# Substitutions in a minibinder against a Klebsiella GGDEF domain-containing protein

Target sequence: MENFEQKMESAFRATRKKRIHSYLMLIDVDNFKKINDTYGHEVGDAVLSRISTILRECAGEKDVPARFGGDELAIIVNNSNSKLVIAMVDIIQEKIKDLSLPSHKDMYCTVSIGISCAENKESIIEWIKEADQMLYEVKRNGKNGYCMPNN

Starting binder sequence: DDSELFEKALEYLKKLFKQLVKEGDKVTEKELKILLKFGEIVLEIAEENDIDEDQREELVNTFKQVLKLLRQQGFDDSEAFEEMEEYVEKFD

Folding the sequences together gives this model.
């Protein structure tokens, strides 16, 4: 079974050969510590699980959603372009804003998303670093949004 | 290749449409605007690339369903809606 890292390597190699590209989205739940402090860690885990489900629901057949590091969420979007990636981000964010837990219907959460295209990267490490830098920029500029280089 | 991009975009449009139909009365204005956006993107890709007759038929059928939902929800006065409508009329 391929793990996320192996699928990332495959996506990176494919992008170097084509006009259509693979994108990495790194996704952080905004104010996740506050959610845990307010509602408890079980609710925090439920939030991460529901966001993971939303990512899988939005993902196409060849996309690779993942949850790793306990609280880190990601998706590789294959065979795409910038316009299509942004449209996908828009629906992901809309569904997360509408996220509701049965026992905590008044809970509100948003996400910050950093996006990087594999094109013109020297390595997978550079690809990840750019996505992480974009995520940092969203958080610096008020959270609840996304950032992608170029345009 | 460009055929893969078309199939990807159409896949997303169809998935979103099916989800919105399933949601029924809970569909938000923003979700409908995003549906319009996906429709516009798929149309752009179809016009810029050589799609085959089977792909065109699938697109026309998908657009018919999408346009019906958008019209029912009062989202039938945008440029994107009109462009999709013209495409269907041209190739149906």

The site on this GGDEF domain-containing protein centers on a helix spanning target K83 to D98, which presents hydrophobic L84, A87, M88 and I91 beside charged D90, E94 and K95. Target residues 19–20, 56–63 and 77–81 complete the surface. The 92-residue minibinder engages it mainly through helices 1 and 2.

All structures and binding outcomes here are computed predictions, with no measurements behind them. Each round is compared with the parent sequence, the best design up to that point. Substitutions always refer to the binder.

## Round 1

On the matter of A to Q at position 9 and E to I at position 11, predicted binding suffers greatly. In the parent, both lie in helix 1: A9 rests against target L84, while E11 touches target G60 and hydrogen-bonds to the backbone of target E61. The variant has no reliable docked structure. Glutamine may crowd a tight space, and isoleucine cannot supply the side-chain hydrogen bond, but the two effects are not separated.

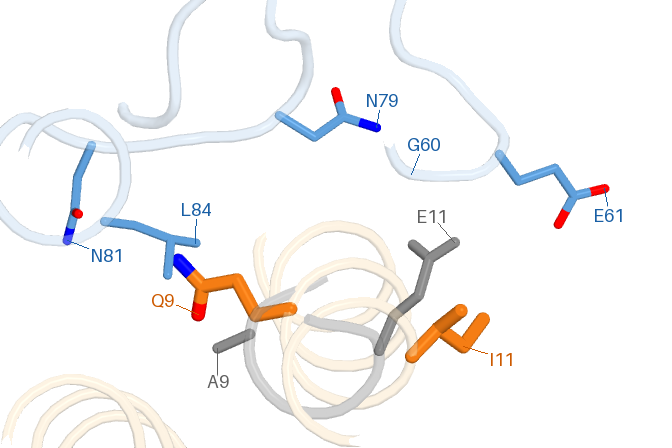
A to Q at position 9 and E to I at position 11, overlaid on the parent pose near target G60, E61 and L84, with old side chains gray, new ones orange and target residues blue. Only one of the repeated predictions is pictured each time, with dashes for its possible hydrogen bonds; the text follows the consensus of the predictions, so the two can differ.

## Round 2

With Y to R at position 12 and K to A at position 37 applied, binding is predicted to be sharply reduced. Y12 in helix 1 hydrogen-bonds to target D63 and covers target L84 and M88. K37 in helix 2 lies over target A87 and forms a salt bridge with target D90. The model cannot place the variant confidently. Losing either the aromatic ring or the charge pair could be responsible.

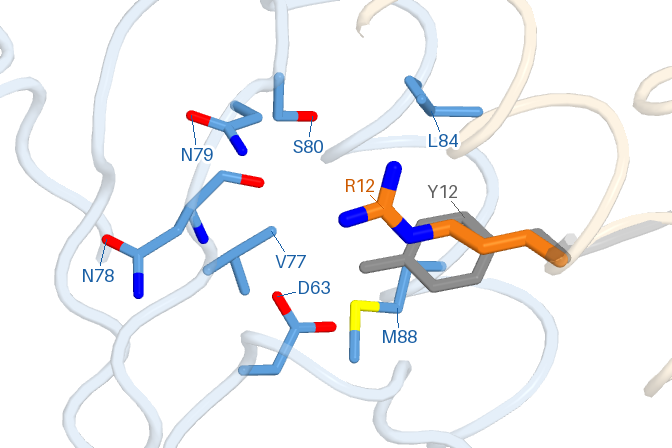
Y to R at position 12, overlaid on the parent pose near target D63, L84 and M88.

## Round 3

Where E to D at position 31 and K to R at position 37 are made, this binder's modelled affinity slips. E31 in helix 2 contacts target E94 and pairs with target K95, whereas the shorter aspartate makes no stable contact. R37 keeps the lysine's interactions with target A87 and D90. Binder K30 gains a salt bridge to target E94, while binder T28 loses its hydrogen bond to that residue. The contacts suggest that lost reach at position 31 is the cost, although it is not tested alone.

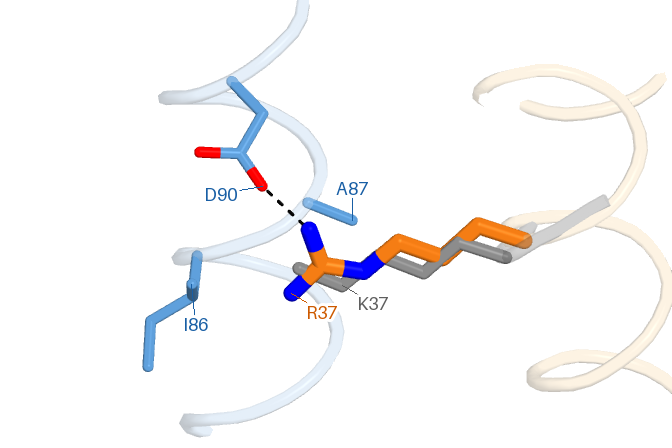
K to R at position 37, beside target I86, A87 and D90.

## Round 4

For E to K at position 11 and I to T at position 34, the computed call is that binding is far down. No dependable binding mode emerges. Lysine could in principle relieve the repulsion between binder E11 and target E61, but it also replaces a hydrogen-bonding carboxylate. I34 in helix 2 sits against target D90 and I91, and the smaller, polar threonine probably covers this surface less well.

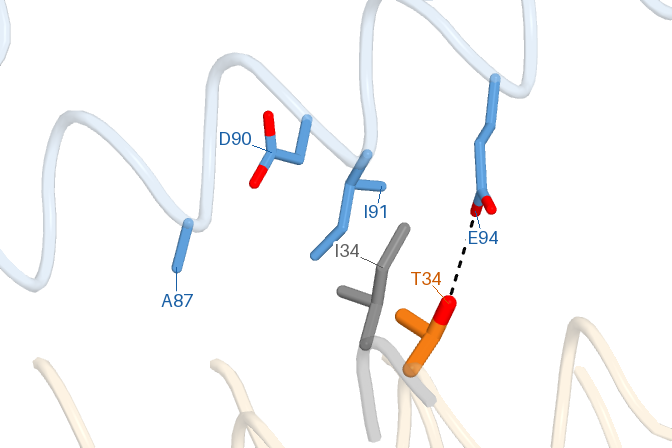
I to T at position 34, near target A87, D90, I91 and E94.

## Round 5

The pairing of D to N at position 1 and Y to E at position 12 is predicted to be roughly neutral for binding. The terminal residue only grazes the target in either form. E12 gives up the tyrosine's contacts with target L84 and its hydrogen bond to target D63, and now sits near that like charge. It still touches target M88 and gains a hydrogen bond to the backbone of target G60.

Binder K15 and F38 pick up contacts with target C58 and M88, respectively, while binder K8 loses its hydrogen bond to the backbone of target N78. These gains and losses may cancel, and the starting design remains the parent.

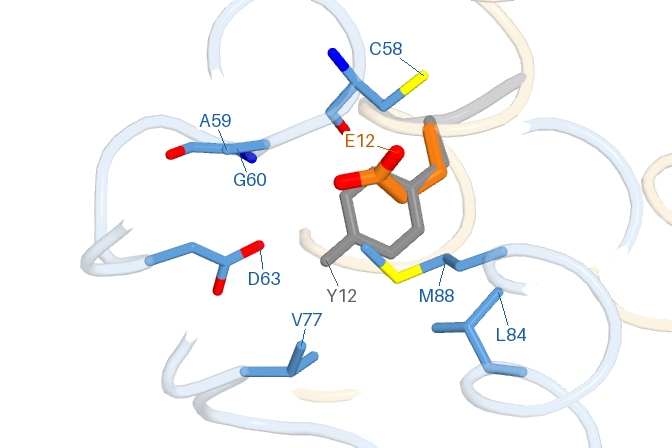
Y to E at position 12, near target G60, D63, L84 and M88.

## Round 6

On the matter of E to R at position 4 and Y to K at position 12, expected binding suffers severely. E4 in helix 1 only skims the target, so the loss of Y12 is the likelier cause. A lysine might seem suited to target D63, yet the variant finds no convincing placement. Together with the glutamate result, this suggests that charge pairing alone does not explain position 12.

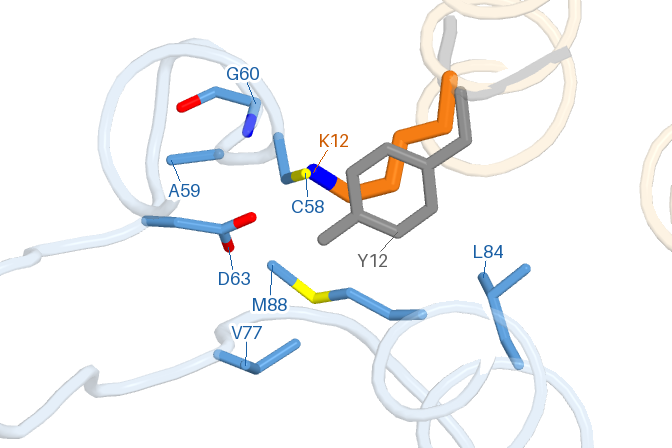
Y to K at position 12, overlaid on the parent pose near target D63, L84 and M88.

## Round 7

With K to L at position 30 and F to A at position 38 applied, modelled binding is greatly reduced. Both lie in helix 2. K30 rests on target E94 near the like-charged target K97, and F38 covers target L84 and A87. The variant's position on the target is unresolved. Removing the phenyl ring plausibly leaves a hydrophobic gap, though the leucine may also contribute.

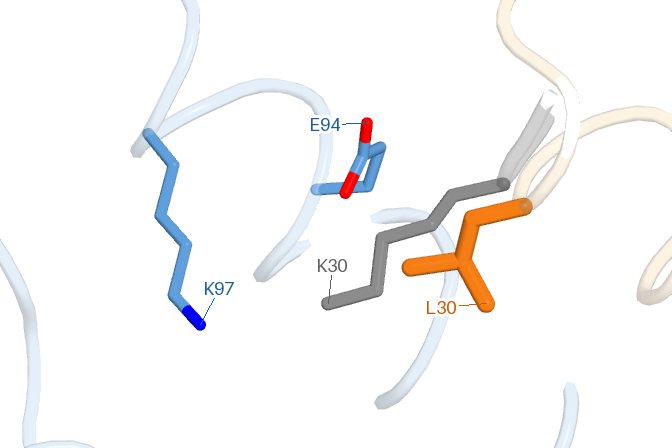
K to L at position 30, near target E94 and K97.

## Round 8

Where L to A at position 5 and L to H at position 16 are made, predicted affinity falls steeply. These helix 1 leucines cover separate patches: L5 meets target I20, S80 and N81, and L16 meets target I91. No trustworthy complex is obtained. Alanine is shorter and histidine more polar, so both may weaken nonpolar packing.

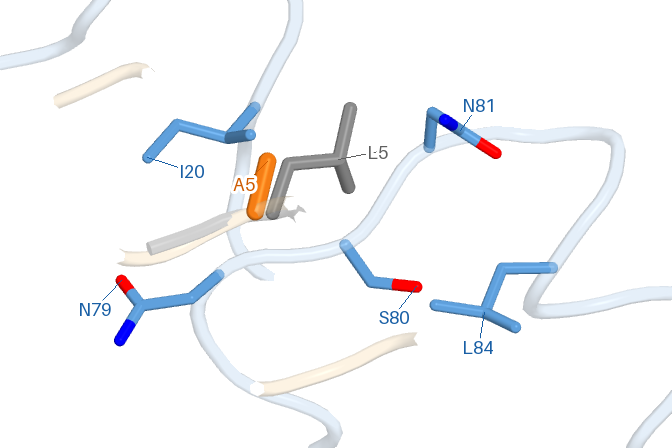
L to A at position 5, near target I20, S80, N81 and L84.

## Round 9

For E to K at position 23 and E to D at position 44, the computed call is that binding is far up. In helix 1, position 23 switches salt-bridge partners from target K95 to target D98. In helix 2, the shorter D44 loses the glutamate's salt bridge to target K83, and binder Y12 also stops touching target M88.

The new charge pair is the most plausible source of the gain, since a lysine could offset the acidity where binder E31 approaches target D98. Neither substitution is isolated, however. Both are carried into the new parent sequence.

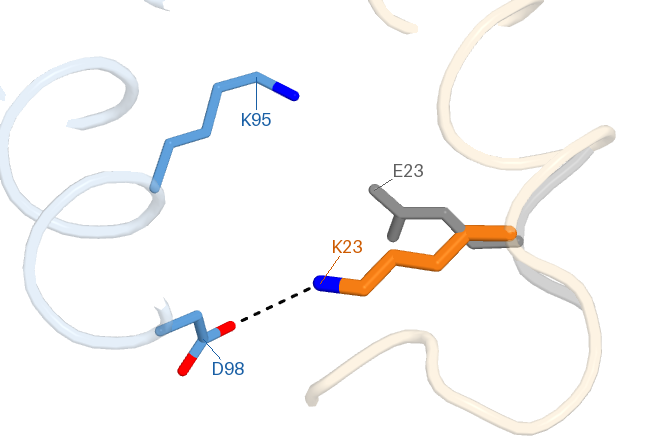
E to K at position 23, near target K95 and D98.

## Round 10

The combination of Y to K at position 12 and K to R at position 30 is predicted to be strongly unfavorable for binding. It removes the tyrosine that hydrogen-bonds to target D63 and conserves the positive charge beside target E94. As in round 6, the model cannot settle on a complex, which points to K12 as the shared liability.

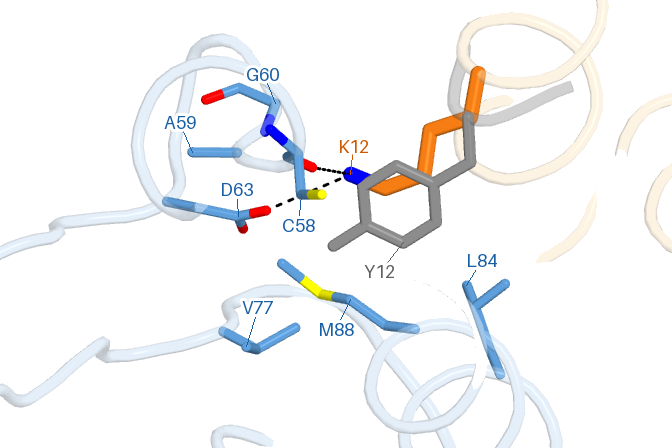
Y to K at position 12, near target G60, D63 and M88.

## Round 11

On the matter of T to S at position 28 and K to R at position 30, predicted binding suffers. T28, in the loop before helix 2, hydrogen-bonds to target E94, whereas serine only brushes it. R30 still lies against target E94, and binder Y12 regains contact with target L84. The lost hydrogen bond may explain the decline. Because R30 permits a defined complex here, suspicion of K12 in round 10 grows.

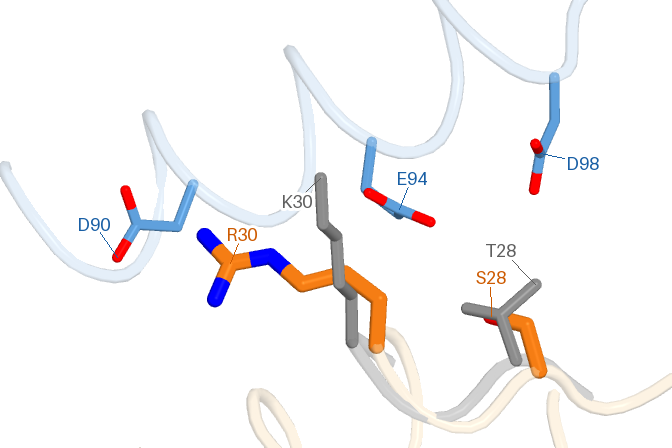
K to R at position 30 and T to S at position 28, near target D90, E94 and D98.

## Round 12

With D to S at position 1 and E to Q at position 48 applied, predicted binding is about maintained. Position 1 stays in faint contact with target I20, and position 48 in helix 2 has no lasting target contact in either form. These peripheral charges appear dispensable. The parent is unchanged.

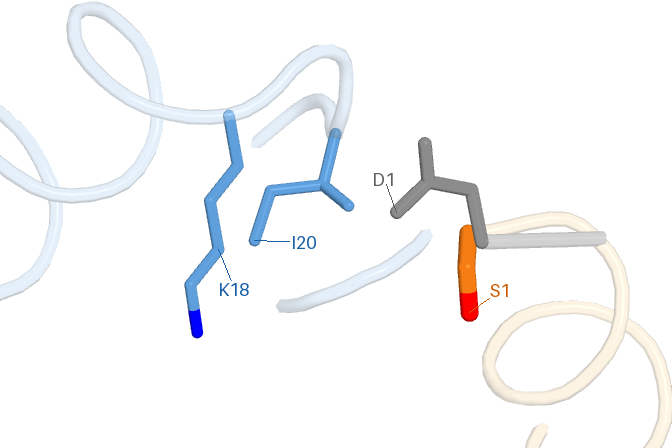
D to S at position 1, near target K18 and I20.

## Round 13

Where Y to N at position 12 and I to W at position 41 are made, computed affinity drops sharply, and docking becomes uncertain. Asparagine may be too short to reproduce the tyrosine's hydrogen bond to target D63. I41 in helix 2 fits against target K83 and L84, where tryptophan may be too bulky. Either could account for the result.

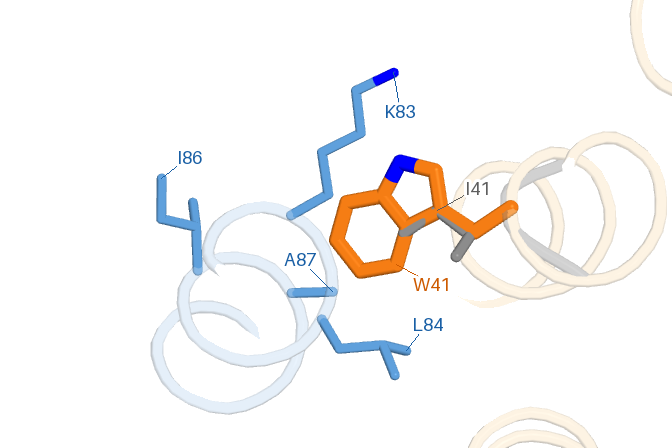
I to W at position 41, overlaid on the parent pose near target K83, L84 and A87.

## Round 14

For E to A at position 4 and I to M at position 41, the modelled call is that binding is far down. Position 4 remains marginally in touch with target N79. M41 keeps the contacts with target K83 and L84 and extends to target A87. The contacts do not explain the loss, and touching more of the target evidently does not ensure a better prediction.

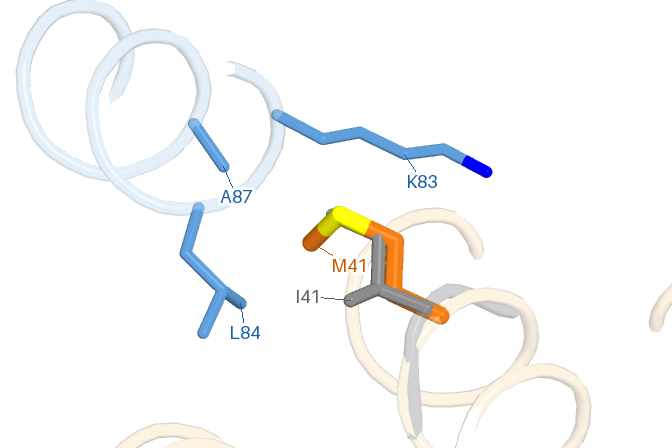
I to M at position 41, beside target K83, L84 and A87.

## Round 15

The pairing of D to S at position 1 and K to M at position 37 is predicted to be highly unfavorable for binding. Methionine preserves packing against target A87 but cannot form the salt bridge to target D90. S1 remains peripheral and was tolerated in round 12, so position 37 is the probable cause.

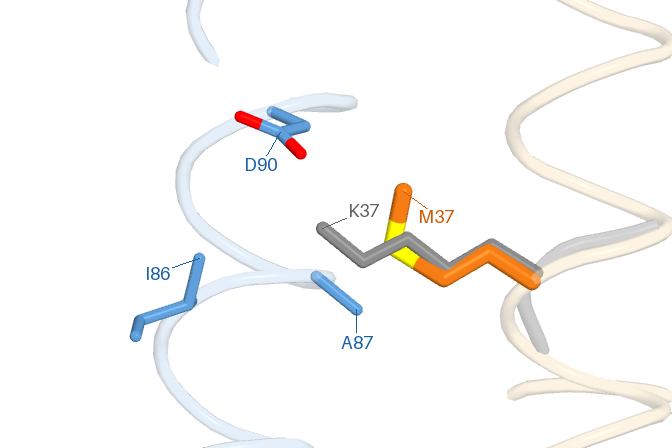
K to M at position 37, beside target I86, A87 and D90.

## Round 16

On the matter of K to M at position 37 and S to T at position 78, expected binding suffers heavily. Binder position 78 is in a loop and makes no persistent target contact. M37 again touches target A87 without engaging target D90. The same result with a different companion substitution supports the inference that this aspartate needs a polar partner.

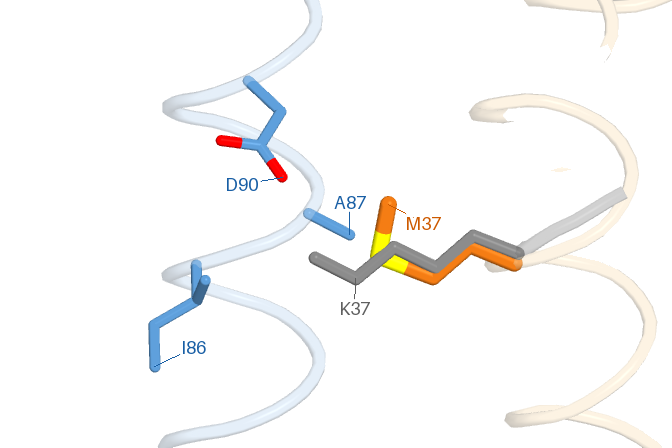
K to M at position 37, with target A87 and D90 alongside.

## Round 17

With A to G at position 9 and N to T at position 49 applied, binding is predicted to be enhanced. Glycine largely gives up the alanine's contact with target L84, and loop position 49 has no regular target contact before or after. The contacts offer no clear explanation. A smaller residue might let helix 1 settle more closely, consistent with round 1, but T49 could also act through the binder's fold. Both substitutions enter the parent sequence.

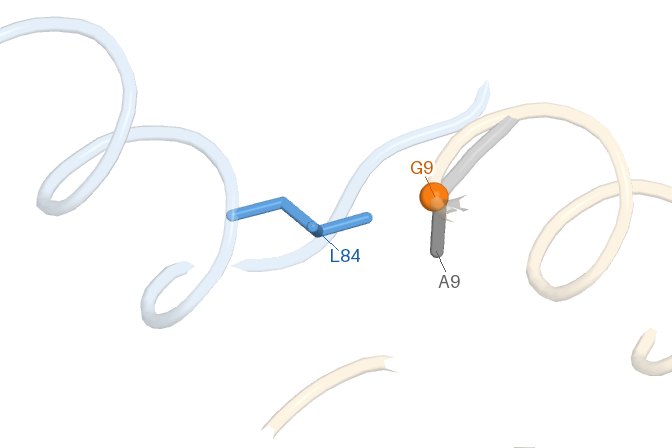
A to G at position 9, beside target L84.

## Round 18

Where D to S at position 1 and K to Q at position 37 are made, predicted affinity is roughly preserved. S1 loosens the aspartate's contact with target I20. Q37 keeps the packing on target A87 and replaces the salt bridge to target D90 with a hydrogen bond. Set against methionine, this suggests that a hydrogen-bond donor suffices here without a positive charge. The parent is retained.

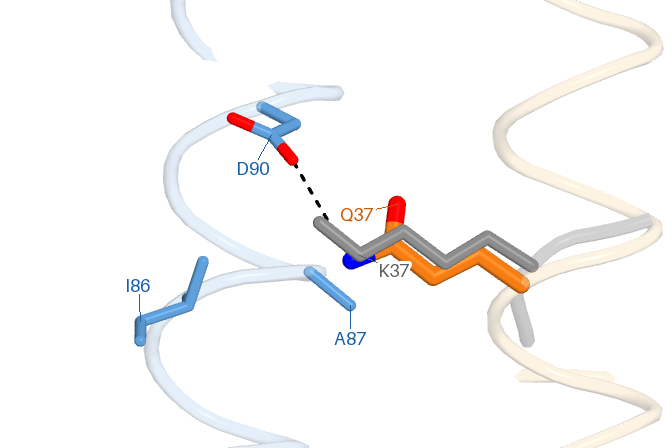
K to Q at position 37, beside target I86, A87 and D90.

## Final design

The best design is the round 17 variant, which is predicted to bind far better than the starting sequence and has a confidently modelled interface. It carries A to G at position 9, E to K at position 23, E to D at position 44 and N to T at position 49.

Final binder sequence: DDSELFEKGLEYLKKLFKQLVKKGDKVTEKELKILLKFGEIVLDIAEETDIDEDQREELVNTFKQVLKLLRQQGFDDSEAFEEMEEYVEKFD

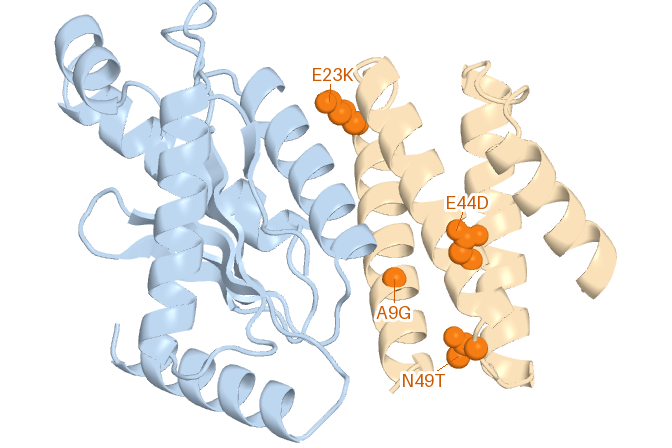
The final complex, with the target pale blue, the binder pale orange and side chains that differ from the start as orange spheres.

## What the target asks of a binder

The predictions favor hydrophobic coverage of target L84, A87 and I91 by binder L16, I34, F38 and I41, with binder L5 against target S80 and N81. Variants that shrink, enlarge or add polarity to these residues all fare poorly, although each carries a second substitution. Position 9 appears to suit a very small residue.

Around this core, the predictions favor polar partners for the target's acidic residues. Binder K8 and Y12 engage target D63, binder T28 hydrogen-bonds to target E94, and binder K23, introduced in the round with the largest gain, pairs with target D98. Binder position 37 appears to need a long hydrogen-bond donor, such as lysine or glutamine, for target D90. Binder E11, K15 and Q19 add hydrogen bonds to the target backbone between E57 and E61.

The predictions argue against methionine at binder position 37 and lysine or arginine at position 12, where glutamate is tolerated. They also caution against shortening the side chains at positions 28 and 31. Binder positions 1 and 48 appear free to take the small polar changes examined.